Designing a minibinder for the Lsr2 dimerization domain

The binder covers an exposed target strand, the face of a neighboring helix, and a stretch of loops and helix rich in arginine and lysine. The target is a bacterial Lsr2 dimerization domain-containing protein, and the binder is a 66-residue miniprotein that meets it with a helix and three strands.

Target sequence: MAQKVQTILVSDLTGNELGADGRTVTFGFLGVDYEIDLSQTEADEFADTIQKYVNAARRIGGRRRAGSGGSAPRDPSHTKAIKSWLDDQGIDYPKRGRLPQDLIDQWETAHKA

Starting binder: SRAALRARVERLAAEARARERERLRRNGLPDAEVDTDIYEDDDGFWFDVEVNLGNGFWFMIIQRVS

Predicted starting complex, target first:
């Protein structure tokens, strides 16, 4: 017997069921990572609102301390490299969302001189 | 078909990346990095789009493709 099971997302802002346009948004705020289920319109508004503030704000603390050798800052290309390394090591990680910090720390430890 | 679904996921991820790059451009942040990833699990195919706004500030949009 063939059976399909589908999960229906619900907007965390309105409680409305979301169709094909539903998505999960993750972000960090004050050192804590959050996850929220949103419609396409809600996600667009979130992104636009944040970007307006970022563009208008004065950037402070943009200089980095001289890092210890070999440590790379987080960025999207870096995340793909870490995931590739985790796959090579056979280490399980969440396939969706950002990598847990402890796995990133493992990668950094393995790649320090 | 799985091959057709994968091709559709690749197209949708590219479209989503382009959409977020355009949003950044119109909001005055054209140099912000946008990256995508595609993955398959028991729930199907997924993609994400990660927008890096600098100084450790970021968000990621994750979507399932059916």
């Amino acid at each position: 017997m063939a059976q399909k099971v589908q999960t229906i997302l619900v907007s965390d802002l309105t409680g409305n069921e979301l169709g094909a346009d539903g998505r999960t948004v993750t972000f960090g705020f004050l050192g804590v990572d959050y996850e929220i289920d949103l419609s396409q319109t809600e996600a667009d508004e979130f992104a636009d609102t944040i970007q307006k503030y970022v563009n208008a704000a004065r950037r402070i603390g943009g200089r980095r301390r001289a890092g210890s050798g070999g440590s790379a800052p987080r960025d999207p290309s870096h995340t793909k490299a870490i995931k590739s390394w985790l796959d090579d090591q056979g280490i399980d990680y969440p396939k969706r969302g950002r990598l847990p910090q402890d796995l990133i720390d493992q990668w950094e430890t393995a790649h320090k001189a | 078909s799985r091959a057709a679904l994968r091709a559709r996921v690749e197209r949708l991820a590219a479209e989503a990346r382009a959409r977020e790059r355009e949003r950044l451009r119109r909001n005055g942040l054209p140099d912000a990095e946008v990256d995508t990833d595609i993955y398959e699990d028991d729930d199907g195919f997924w993609f994400d789009v990660e927008v890096n706004l600098g100084n450790g500030f970021w968000f990621m949009i994750i979507q399932r493709v059916s």

All structures and outcomes here are model predictions, not experimental measurements. Each variant mutates the binder and is compared with the working design, the best so far, which is initially the starting binder.

Does predicted binding rise after E33P and N55D? No, it falls. The strand proline gains contact with target P73. The loop aspartate rests against target R63 without a steady salt bridge, where the asparagine only grazed R59, I60 and G62. These contacts do not explain the decline.

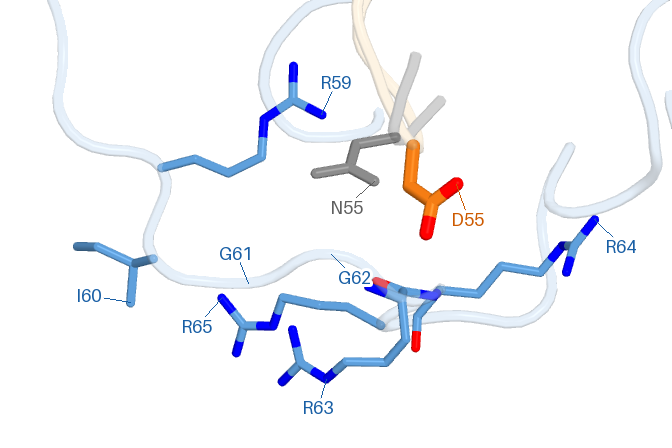
N55D near target R59 and R63, with the old side chain gray, the new one orange and target residues blue. Throughout, dashed lines are the polar contacts of just the one model drawn; some don't hold up in repeat predictions, and the text doesn't count them.

Does predicted binding survive N27Q, E50Q and W58F intact? No, it weakens sharply, and the model cannot place the binder reliably. Binder N27 hydrogen-bonds to target D48 and Q51, binder E50 pairs with target R98, and binder W58 lies against target T26, F27 and R98. Disturbing any of them could be responsible.

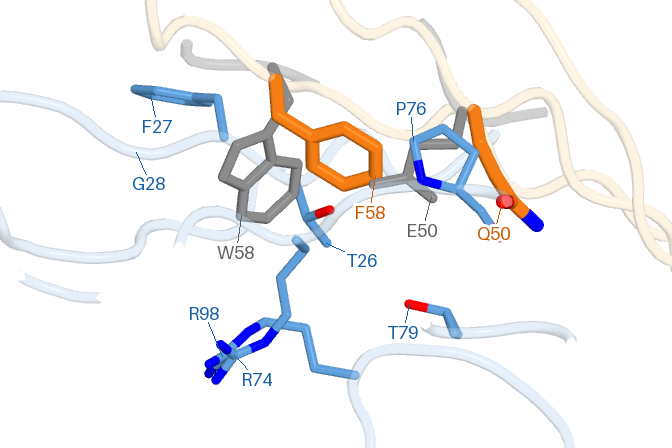
W58F and E50Q near target T26, F27 and R98.

Is the E33P and Y39F variant predicted to bind worse than the working design? No, they are comparable. The proline again meets target P73, while the phenylalanine keeps the tyrosine's contact with target R96 and adds K95. The hydroxyl seems dispensable, but the starting binder stays.

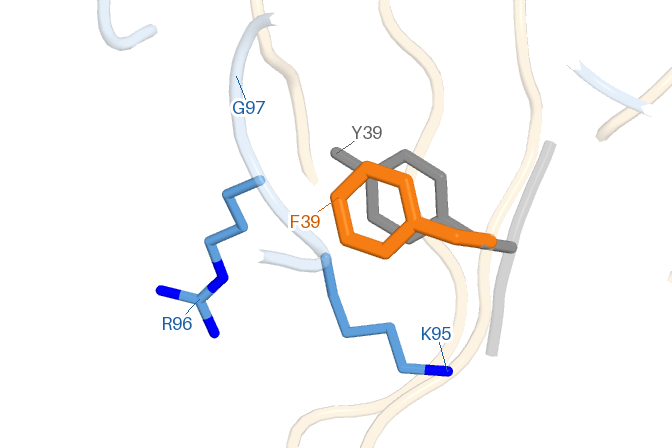
Y39F beside target K95 and R96.

Does predicted binding rise after R26E and F59W? No, it falls. Reversing the charge on the binder's helix removes a salt bridge to target D48. The tryptophan keeps the phenylalanine's contacts with target F27, F46 and A47 and reaches I50 and Q51, while binder F57 loses target I50. Lost charge pairing or crowding may outweigh the added surface.

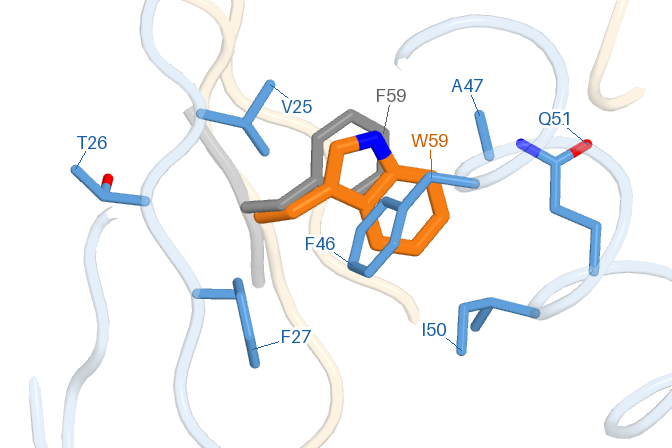
F59W among target F27, F46, A47, I50 and Q51.

Does predicted binding survive Y39F, N55D and F57I intact? Yes, and it improves, making this the working design. Binder F39 again adds target K95, and this time D55 forms a salt bridge with target R59. The smaller isoleucine keeps target V54 but gives up I50, while binder L53 settles against target Q51 and V54. Since Y39F and N55D each appeared earlier without a gain, F57I or the combination may be what helps.

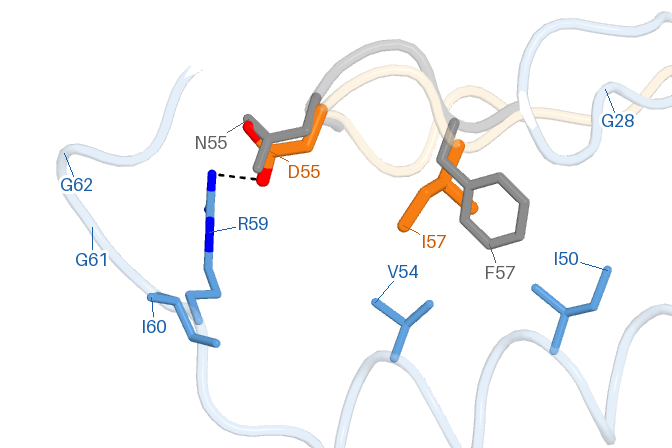
N55D and F57I near target I50, V54 and R59.

Is the L24I and N52D variant predicted to bind worse than the working design? No, it is better, and both mutations carry forward. The isoleucine largely withdraws from target Q51. Where the asparagine made little contact, the aspartate touches target P73, hydrogen-bonds to the R74 backbone and forms a salt bridge with R98. A short acid suits this basic site and is the likelier source of the gain.

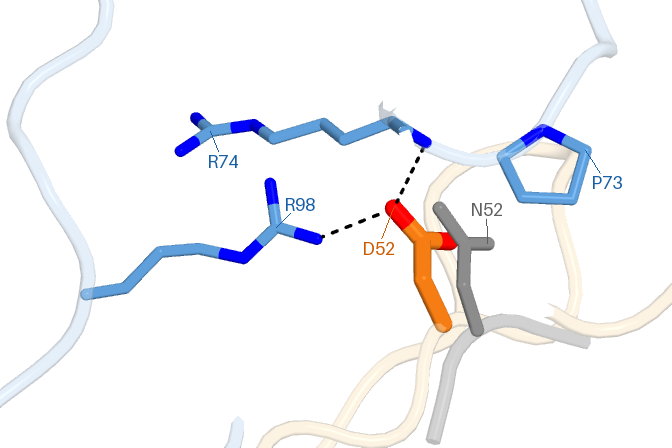
N52D beside target P73, R74 and R98.

Does predicted binding rise after V34L and D52P? No, it falls steeply, with no dependable model of the complex. Binder V34 only brushed target P76, whereas D52 held target R74 and R98. Proline removes that charge and may also distort the binder's strand.

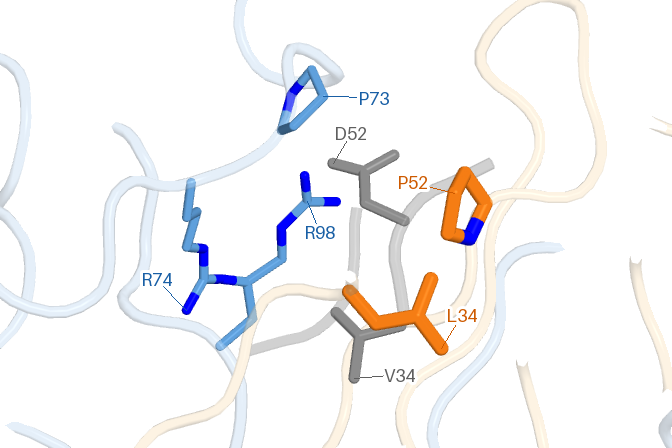
D52P and V34L, with target P73, R74 and R98.

Does predicted binding survive E50Q, D52S and D55L intact? No, it weakens greatly. The glutamine trades target R98 for a hydrogen bond to T79, the serine makes no lasting contact, and the leucine loses the salt bridge to target R59 and a backbone bond to S71. Stripping acids from a face that meets arginines probably costs more than the new bond returns.

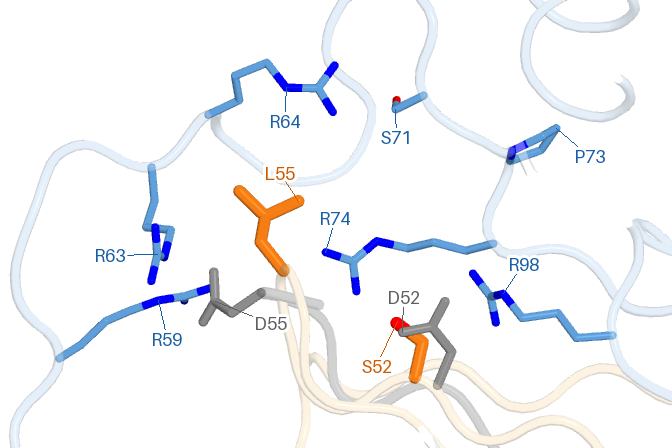
D55L and D52S near target R59, S71, R74 and R98.

Is the D43A and W46F variant predicted to bind worse than the working design? No, it is better, and becomes the working design. Binder D43, initially paired with target R96, has no steady partner by now, nor does the alanine. The smaller ring at binder position 46 moves from target R96 to K95. Binder F39 exchanges target R96 for Y93, and binder I62 gains target T24 and R96. This rearrangement may improve the fit, though neither mutation is tested alone.

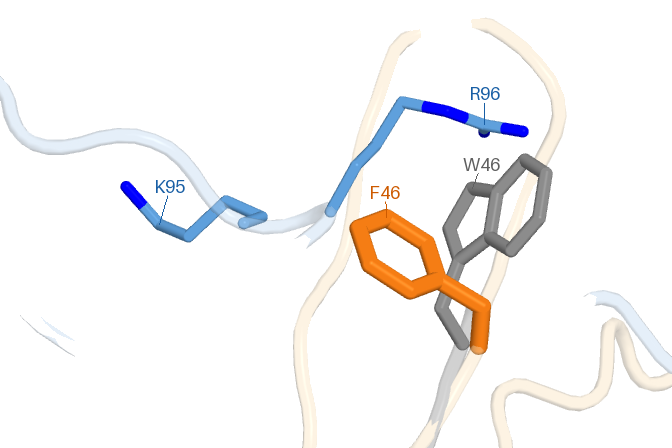
W46F beside target K95 and R96.

Does predicted binding rise after D52N and I57F? No, it falls a long way. Both restore starting residues. The phenylalanine regains target I50, but the asparagine loses target P73, R74 and R98. Asparagine is nearly the same shape as aspartate, which suggests that charge matters here.

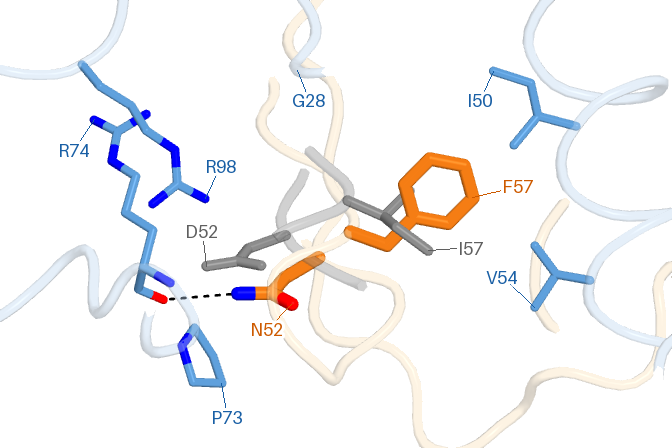
D52N and I57F near target I50, V54, R74 and R98.

Does predicted binding survive A32E and F39D intact? No, it drops sharply, and the binder's placement becomes uncertain. The alanine only skimmed target P73, but the phenylalanine lay against target Y93 and K95. Aspartate cannot replace that nonpolar surface, so added acids may help only in particular places.

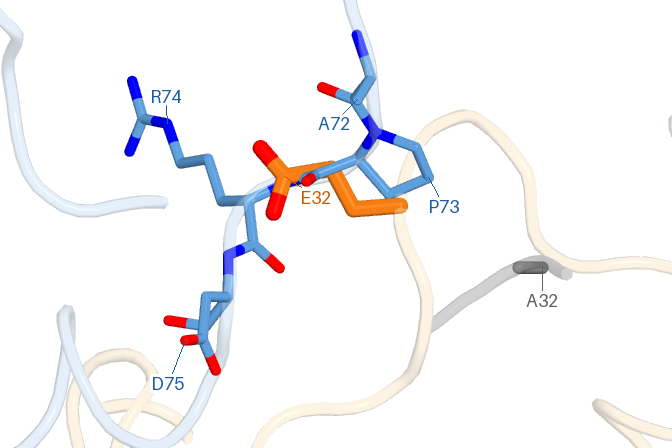
A32E near target A72, P73, R74 and D75, with the variant laid onto the earlier design's pose.

Is the G28Y, D35E and D52G variant predicted to bind worse than the working design? Yes, much worse. The tyrosine, like the glycine it replaces, scarcely reaches target N55. The longer glutamate still touches target P76 and K80 but loses the salt bridge to K80, and glycine at binder position 52 gives up target R74 and R98. Those lost polar contacts are plausible causes.

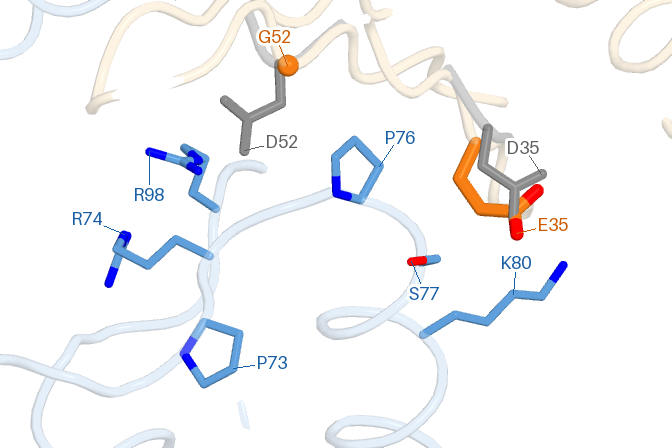
D35E and D52G near target R74, P76, K80 and R98.

Does predicted binding rise after W58S and F59L? No, it falls heavily. The tryptophan spanned target T26, F27, G28, D33 and R98, whereas the serine makes only a backbone hydrogen bond to G28. The leucine keeps target F46 and A47 but loses F27. Smaller side chains probably leave this central patch poorly covered.

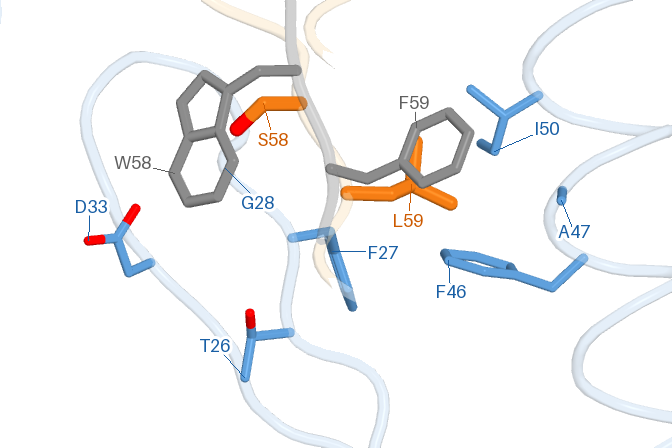
W58S and F59L near target T26, F27, G28, F46 and A47.

Does predicted binding survive E50Q and D52E intact? No, it weakens greatly. The glutamine loses the salt bridge to target R98. The new glutamate still pairs with R98 but loses target P73 and the hydrogen bond to the R74 backbone. The site may need both acids, with the shorter one at binder position 52.

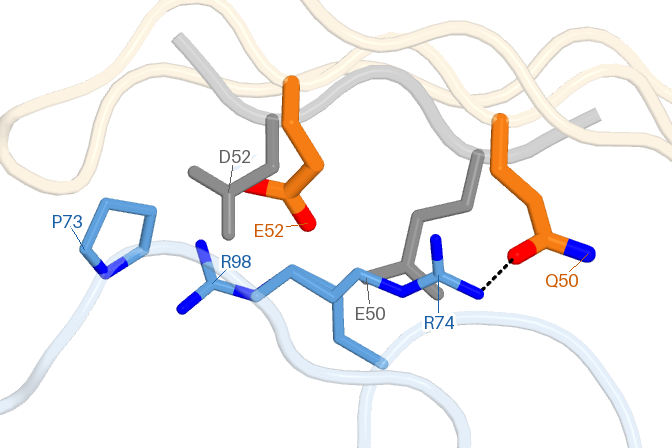
D52E and E50Q beside target P73, R74 and R98.

Is the L53A and I62V variant predicted to bind worse than the working design? Yes, far worse. Alanine gives up the leucine's contacts with target Q51 and V54. Valine preserves the isoleucine's backbone bond to target T24 and its contacts with T24 and R96, so the lost leucine is the more visible suspect.

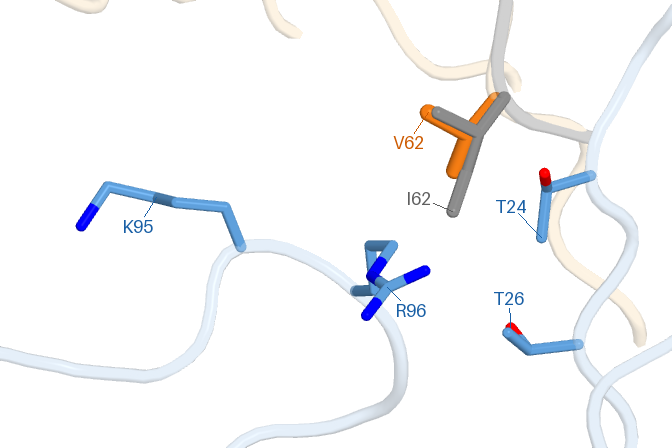
I62V near target T24, T26, K95 and R96.

Does predicted binding rise after V34I and I62F? No, it falls sharply. The isoleucine at binder position 34 only just reaches target P76, and the phenylalanine keeps the same partners, target T24 and R96. The contacts do not account for this loss.

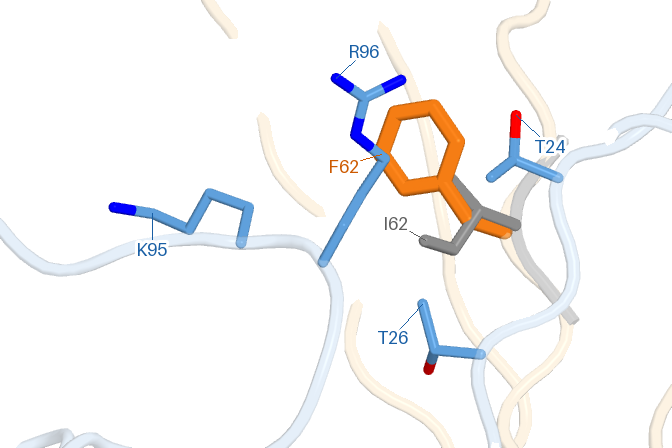
I62F near target T24, T26, K95 and R96.

Does predicted binding survive G28V and E50L intact? No, it weakens greatly, and the binder shifts position. The valine stays at the margin of target N55. The leucine touches target R98 but cannot form a salt bridge, and binder D35 takes over that pairing while leaving target P76. Binder E50 may help hold the pose in place.

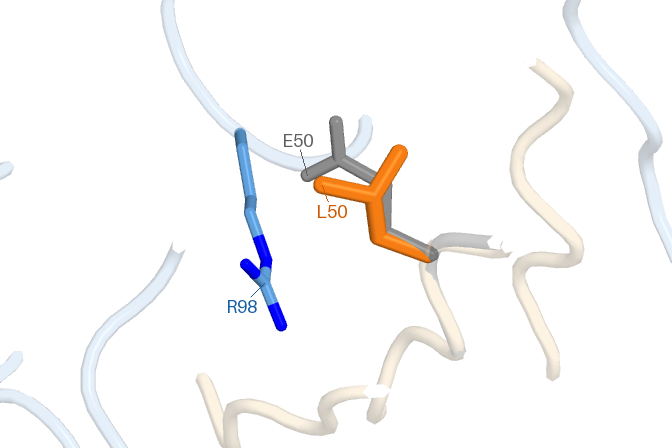
E50L beside target R98, with the old binder laid onto the new pose.

The best design overall carries L24I, Y39F, D43A, W46F, N52D, N55D and F57I. It is predicted to bind far better than the starting binder, with a confidently modelled interface.

Final binder: SRAALRARVERLAAEARARERERIRRNGLPDAEVDTDIFEDDAGFFFDVEVDLGDGIWFMIIQRVS

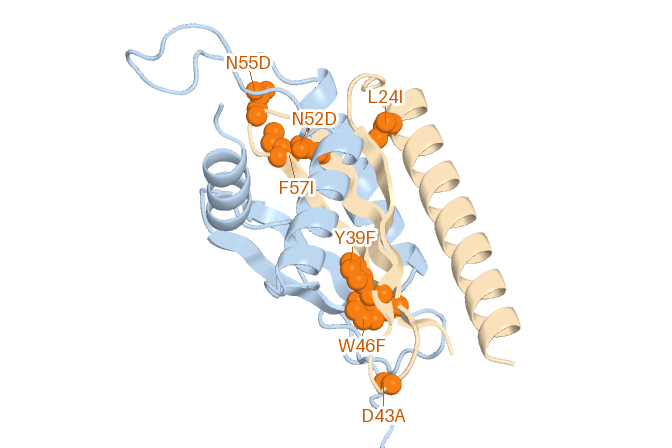
The final complex, with the target pale blue, the binder pale orange and side chains that differ from the start as orange spheres.

The predictions favor a binder strand paired with target T24 and T26 through the backbones of binder I62 and M60. Beside it, they favor aromatic W58 and F59 covering the patch around target F27, and aliphatic L53 and I57 against target V54. Phenylalanines at binder positions 39 and 46 suit the region of target Y93 and K95.

Around these contacts, the predictions favor matched charges. Binder E50 and D52 meet target R98, binder D55 meets target R59, and binder D35 and D37 meet target K80. On the binder's helix, R23 and R26 face the target's acidic D44 and D48 patch, and N27 supplies hydrogen bonds.

Because the mutations come in groups, the cautions are inferences. The predictions argue against neutralizing binder E50, replacing D52 even with glutamate, reversing the charge of R26, shrinking L53, W58 or F59, resizing I62, or putting an acid in place of F39.